Target, a winged helix DNA-binding domain-containing protein from Actinomycetes: MSGDDTTHPALALDETVHQRFRLGIMAVLAETAECSFTTLRDQLQLSDGNLSRHLRVLEEAGLVEIRKGYEGRKPCTWLKLTRQGAAALRQEIAALEQLVARMRATDPLR

Starting binder: MRRRLIEAIIEEFRSEPLDSEEAYRELKRRQRRAEENGESSSFYRRYLRLFDNASPAERSVLAFVFRIIERVLS

All structures and binding effects described here, however plausible, were computed rather than measured.

## Variant 1: F64I

F64, in the binder's fourth helix, packed against target R20 and L23. With F64I, the predicted affinity fell. The isoleucine only grazed target H18, and the binder shifted, bringing the backbone of its E12 and S15 into hydrogen bonds with target R20. A shorter, branched side chain probably could not fill the ring's place, so the starting design remained the running best.

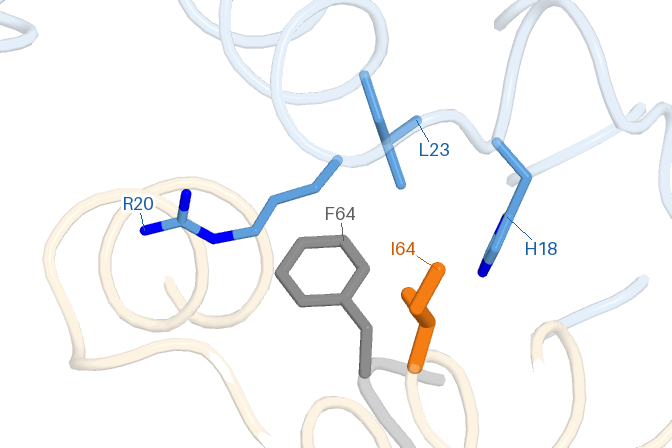
F64I beside target H18, R20 and L23, with the old side chain in gray, the new one in orange and target residues in blue. In every panel, a dashed line is a polar contact in that particular model; the discussion ignores those that don't recur across predictions.

## Variant 2: I68L

Binder I68, a turn further along, made only slight contact with target L23. The predicted outcome of I68L was a loss of engagement. The leucine packed against target L96, so the contacts do not explain the decline. The edit was dropped.

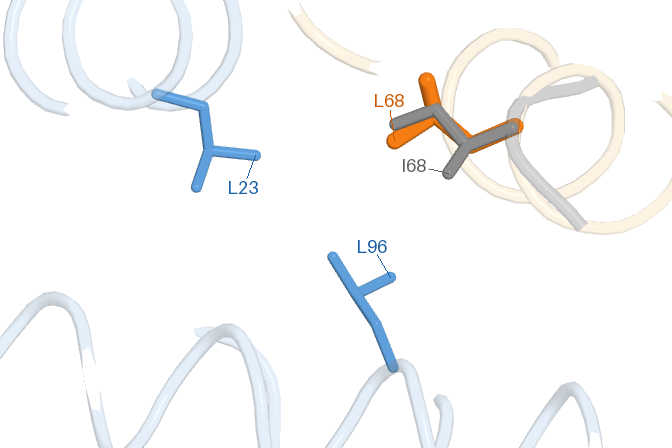
I68L with target L23 and L96.

## Variant 3: V61D

V61, also in the binder's fourth helix, rested on target H18. The binder bearing V61D was predicted to engage the target far more tightly than the running best.

The aspartate kept the H18 contact, added target Q19 and hydrogen-bonded to the backbone of target R20. A carboxylate can accept a hydrogen bond from a backbone amide where a loop enters a helix, as valine's side chain cannot, and this likely anchored the binder. Elsewhere, binder R30 met target M103, and binder R46 no longer lay near the like charge of target R102. This variant became the running best.

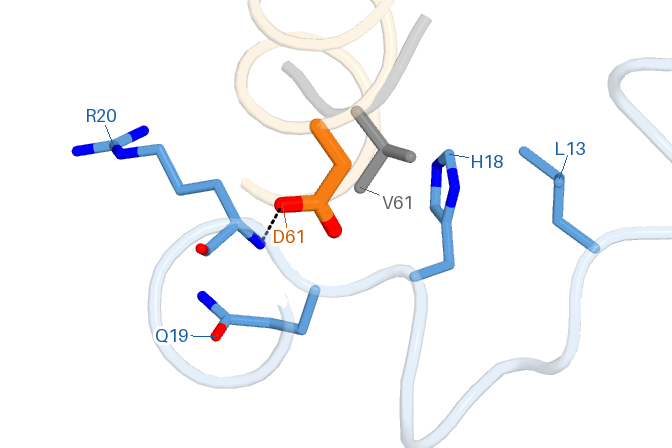
V61D with target L13, H18, Q19 and R20.

## Variant 4: R46H

R46, in the binder's third helix, lay against target H8. Against the running best, R46H was predicted to give a poorer binder. The histidine packed on target L11 instead, and binder Y44 gained a hydrogen bond to target T106. The long, flexible arginine may have suited the target's N-terminal loop better, and it was retained.

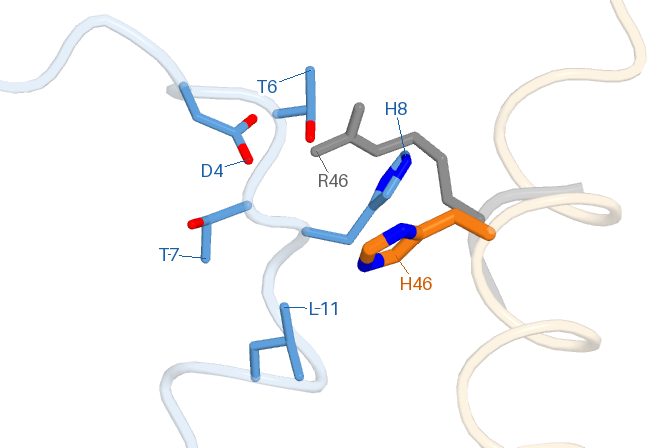
R46H with target D4, T6, T7, H8 and L11.

## Variant 5: I6F+I69F

In the binder's first helix, I6 packed on target A27, E31 and I93; in the fourth, I69 packed on target L99, V100 and M103. The modelled effect of I6F+I69F on binding was strongly detrimental. The complex could not be placed reliably, leaving no new contacts to interpret. Aromatic rings may have overfilled sites that fitted isoleucine, though neither edit can be blamed individually. Both were dropped.

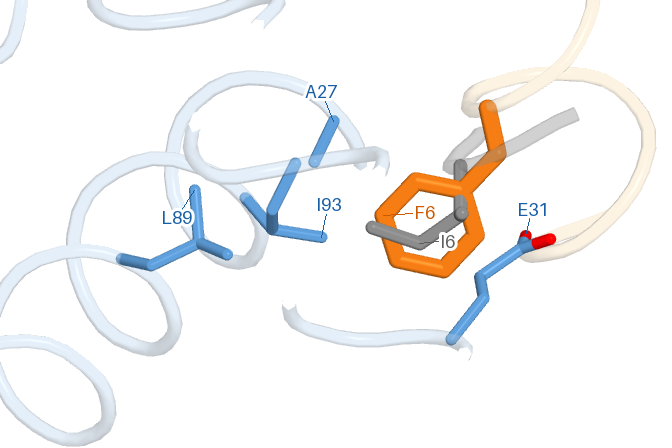
I6F with target A27, E31, L89 and I93.

## Variant 6: L18I+Y47F

Binder loop residue L18 touched target R20, and Y47, in the third helix, touched target H8. With L18I+Y47F, the expected affinity declined. Neither replacement held a steady contact with the target, and binder R46 again approached target R102. Even these conservative changes seemed to loosen the packing, although their separate costs were unresolved. Neither was kept.

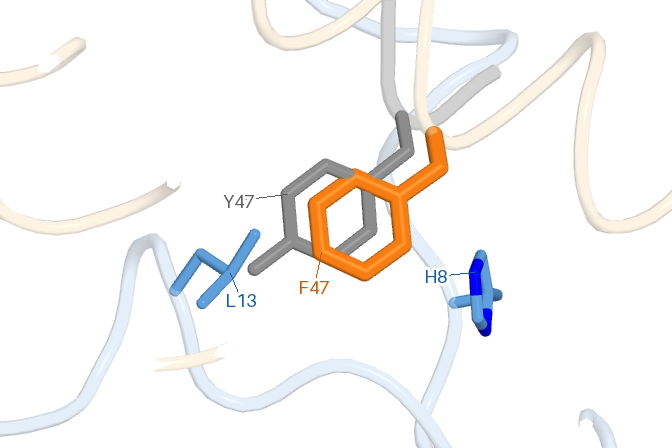
Y47F with target H8 and L13.

## Variant 7: F43W

F43, in the binder's third helix, packed on target R102 and M103. The computed outcome of F43W was weaker engagement. Tryptophan kept those partners and reached target H8, but binder R30 lost target M103 and binder Y44 lost target T106. The larger ring may have made room for itself at its neighbors' expense. Phenylalanine stayed.

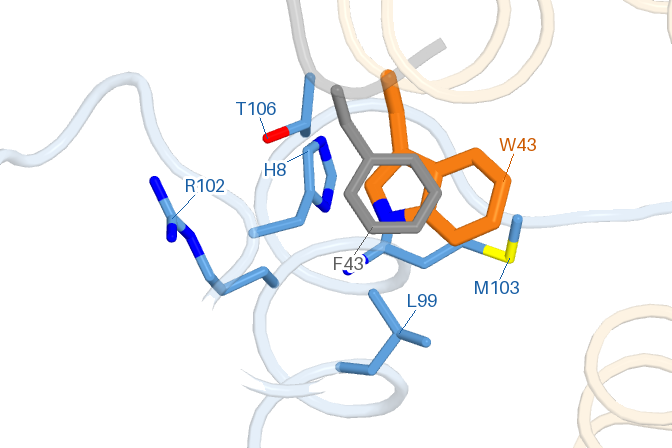
F43W with target H8, L99, R102, M103 and T106.

## Variant 8: L73F

L73, at the end of the binder's fourth helix, packed on target V100, M103 and R104. The binder bearing L73F was predicted to hold the target less tightly than the running best. The ring left V100 and extended to target D107 and R110, while the residue's backbone hydrogen-bonded to target R104. Extra bulk apparently pushed the side chain from a hydrophobic surface toward the charged tail. The edit was dropped.

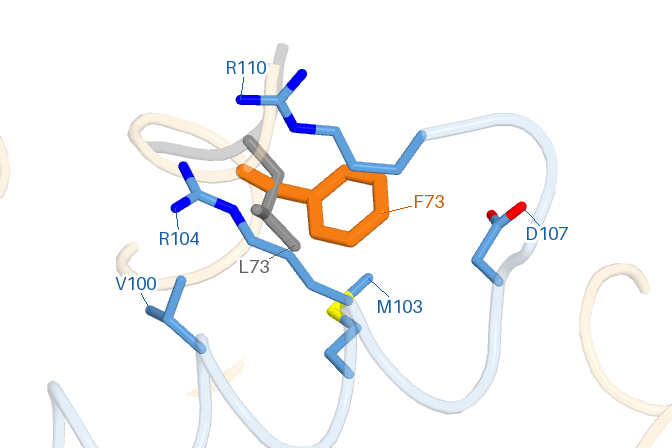
L73F with target V100, M103, R104, D107 and R110.

## Variant 9: Y44A

Y44, in the binder's third helix, covered target M103 and T106. Against the running best, Y44A left a poorer binder in the prediction. Alanine made no lasting contact, suggesting that the tyrosine's reach to the end of the target's last helix mattered. Y44 was retained.

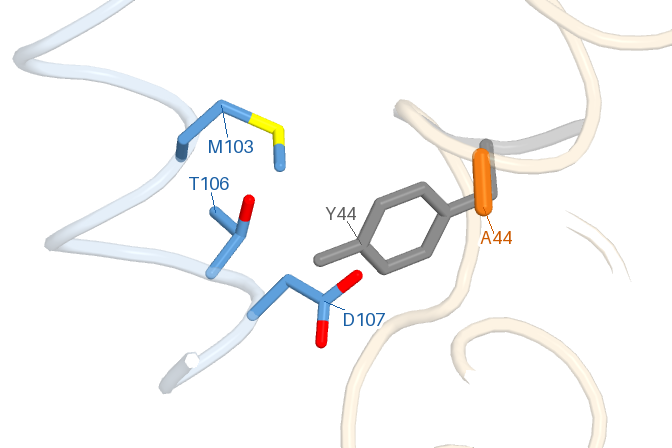
Y44A with target M103, T106 and D107.

## Variant 10: R2Y+D61V

R2, in the binder's first helix, packed on target I93 and hydrogen-bonded through its backbone to target E97. Binder D61 touched target H18 and Q19 and bonded to the R20 backbone. The predicted effect of R2Y+D61V was severely detrimental.

The tyrosine still packed on I93, but the valine merely brushed Q19, and binder L18 lost target R20. Since V61D alone had brought a large predicted gain, reversing it was the likely main cause. Neither edit was kept.

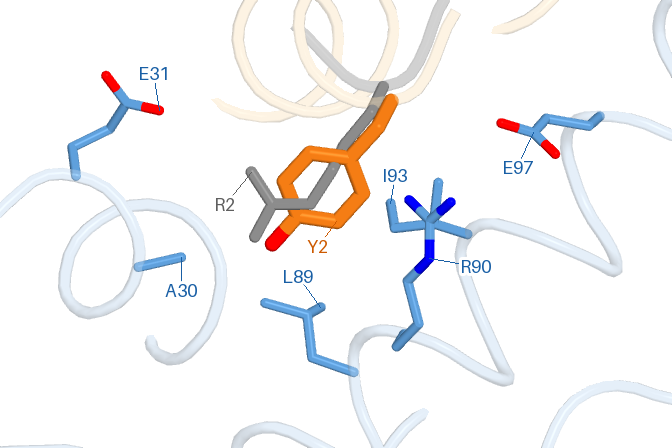
R2Y with target A30, E31, L89, R90, I93 and E97.

## Variant 11: F43H+V65L

Binder F43 lay on target R102 and M103, and V65, in the fourth helix, on target L96. With F43H+V65L, the modelled affinity fell. Both replacements kept those partners, and the leucine added target H18. However, binder R30 and L73 lost target M103, and binder Y44 lost target T106. Either a more polar ring or a bulkier neighbor for L96 could have unsettled this packing. The pair was dropped.

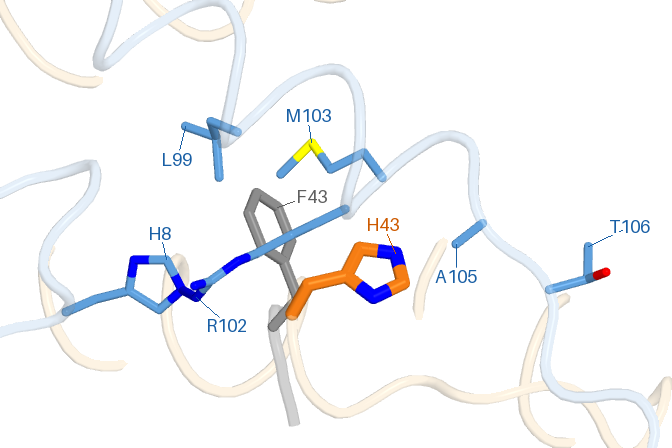
F43H with target H8, L99, R102, M103, A105 and T106.

## Variant 12: E39R+L73A

Binder loop residue E39 barely reached target T106, while binder L73 packed on target V100, M103 and R104. The predicted outcome of E39R+L73A was an improvement in engagement.

The arginine hydrogen-bonded to the target's T106 backbone and packed on its P108, while the alanine only skimmed the leucine's former partners. Binder Y44 gained packing and a hydrogen bond with target D107. Arginine can donate to a backbone carbonyl and may suit the nearby aspartate better than glutamate did; the smaller alanine may have let the target's tail settle. Neither edit was tested alone, and both entered the running best.

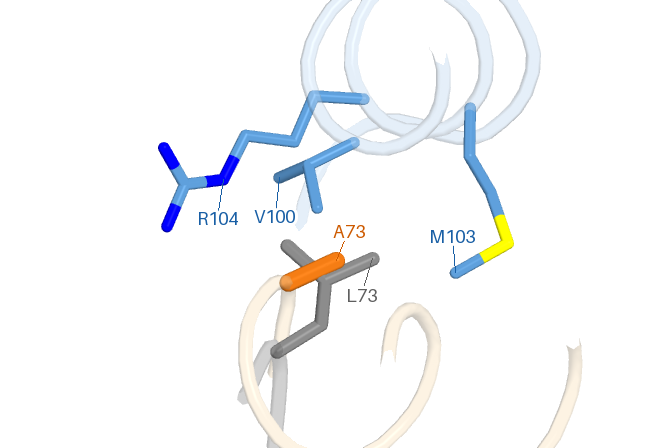
L73A with target V100, M103 and R104.

## Variant 13: I10L+F43M

I10, in the binder's first helix, packed on target A27 and V28. Binder F43 now spanned target H8, L99, R102, M103 and T106, with a backbone hydrogen bond to H8. The binder bearing I10L+F43M was expected to engage less tightly than the running best.

The leucine kept its partners, but the methionine lost H8 and T106. Binder F13 also lost target L46, and binder R14 its bonds to target Q43. With both regions disturbed, either edit could have been responsible, and neither was kept.

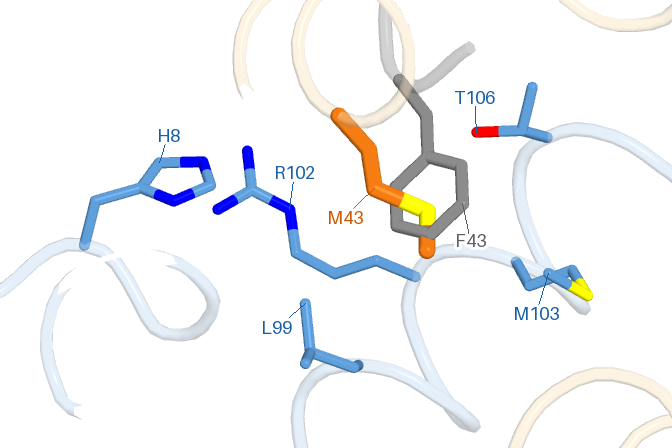
F43M with target H8, L99, R102, M103 and T106.

## Variant 14: F13M

F13, in the binder's first helix, sat among target F21, G24, L44 and L46. Against the running best, F13M was predicted to yield a poorer binder. Methionine exchanged G24 for target R20, and binder L18 lost its own R20 contact. Hydrogen bonds from binder R14 to the target's Q43 side chain and from binder R39 to the T106 backbone also disappeared. A flat ring probably filled the hollow over glycine better than a flexible chain. F13 stayed.

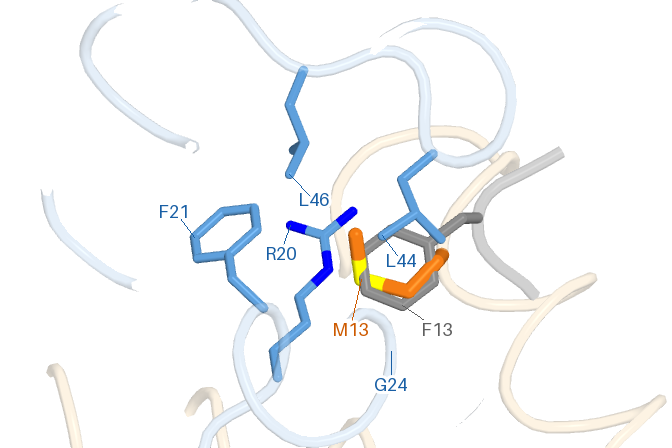
F13M with target R20, F21, G24, L44 and L46.

## Variant 15: R2Y

Binder R2 packed on target I93. The computed effect of R2Y alone was about neutral. Tyrosine preserved that contact and its backbone bonded to target E97, while binder F13 lost target L46 and binder F66 lost target M103. Either side chain seemed able to cover I93, which supported blaming D61V in variant 10. The running best was unchanged.

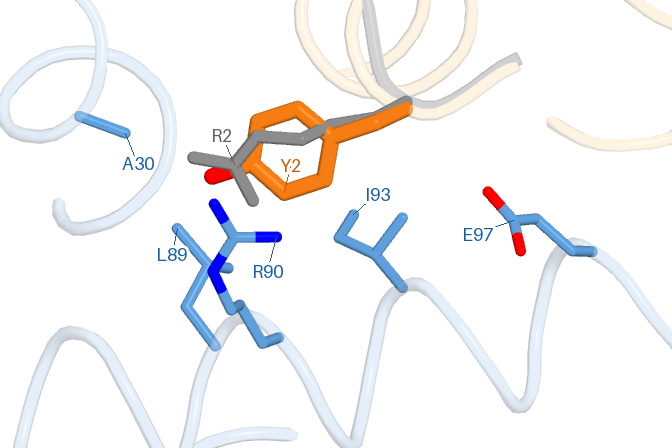
R2Y with target A30, L89, R90, I93 and E97.

## Variant 16: E70A+S74Q

E70, in the binder's fourth helix, grazed target M103, and the binder's terminal S74 had no steady contact. With E70A+S74Q, the predicted affinity stayed about where it was. Binder A70 and A73 packed on M103, while the glutamine found no stable partner. Binder R33 lost its salt bridge to target D107, and binder R14 its bond to the target's Q43 side chain, perhaps offsetting the added packing. Neither edit was carried forward.

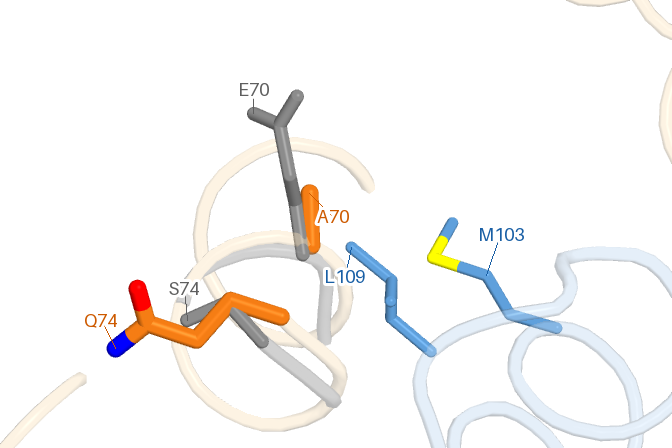
E70A+S74Q with target M103 and L109.

## Variant 17: R2Y+E70A

Binder R2 rested on target I93, and binder E70 lightly touched target M103. The predicted outcome of R2Y+E70A was essentially no change. The tyrosine packed on target R90 and I93 and bonded through its backbone to target E97, and binder A70 and A73 again met M103. These extra contacts were apparently too peripheral to matter, and the pair was set aside.

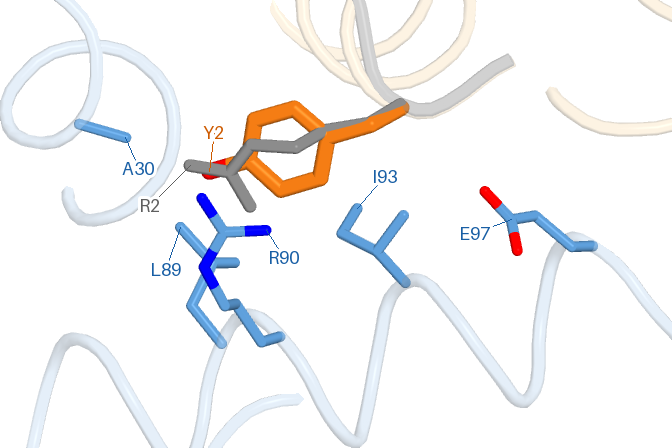
R2Y with target A30, L89, R90, I93 and E97.

## Variant 18: R14Q+E70A

R14, in the binder's first helix, hydrogen-bonded to both the backbone and side chain of target Q43, while binder E70 skimmed target M103. The binder bearing R14Q+E70A was predicted to engage about as tightly as the running best. Glutamine kept only the backbone bond, binder A70 and A73 packed on M103, and binder R2 formed a salt bridge with target E97. The side-chain bond to Q43 was either dispensable or compensated for. Neither edit was kept.

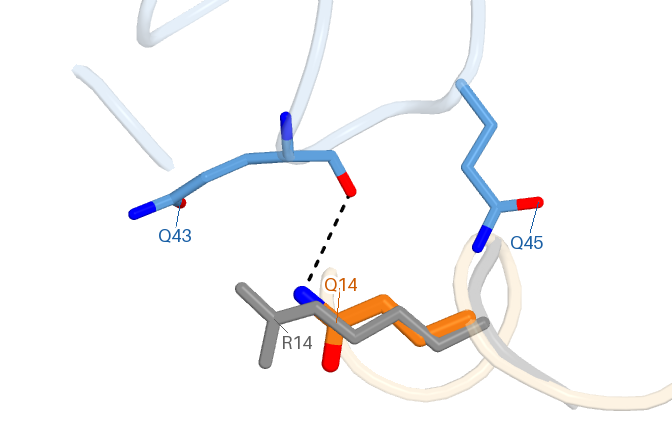
R14Q with target Q43 and Q45.

## The final design

The best design overall was variant 12, carrying V61D+E39R+L73A. It was predicted to bind far better than the start, with a confidently modelled interface.

Final binder: MRRRLIEAIIEEFRSEPLDSEEAYRELKRRQRRAEENGRSSSFYRRYLRLFDNASPAERSDLAFVFRIIERVAS

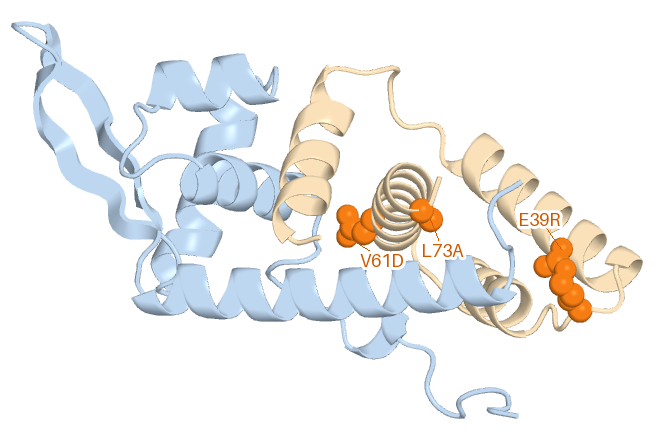
The final complex, with the target in pale blue, the binder in pale orange and the side chains that differ from the start as orange spheres.

## What the target wants

The predictions favored a closely fitted hydrophobic interface with polar anchors at its edges. The clearest gain came from aspartate at binder position 61, bonded to the target's R20 backbone. Arginine at binder 39, reaching the target's T106 backbone, helped in combination with alanine at binder 73.

Aromatic side chains were favored at binder F13, over target F21, G24, L44 and L46; at F64, against target R20 and L23; and at F43 and Y44, around target M103 and T106. Aliphatic binder residues L5, I6, I9, I10, V65 and I69 covered target A27, V28 and the helical face from I93 to M103. Binder R46 and Y47 lay against target H8, and replacing them brought no benefit.

The predictions argued against valine at binder 61, against larger rings at 43 or 73, and against phenylalanines at 6 and 69 together. Even I68L and L18I+Y47F carried a cost, so similar chemistry did not ensure a similar fit. Binder positions 2, 14, 70 and 74 tolerated the edits tried, but added contacts at these margins did not improve predicted binding.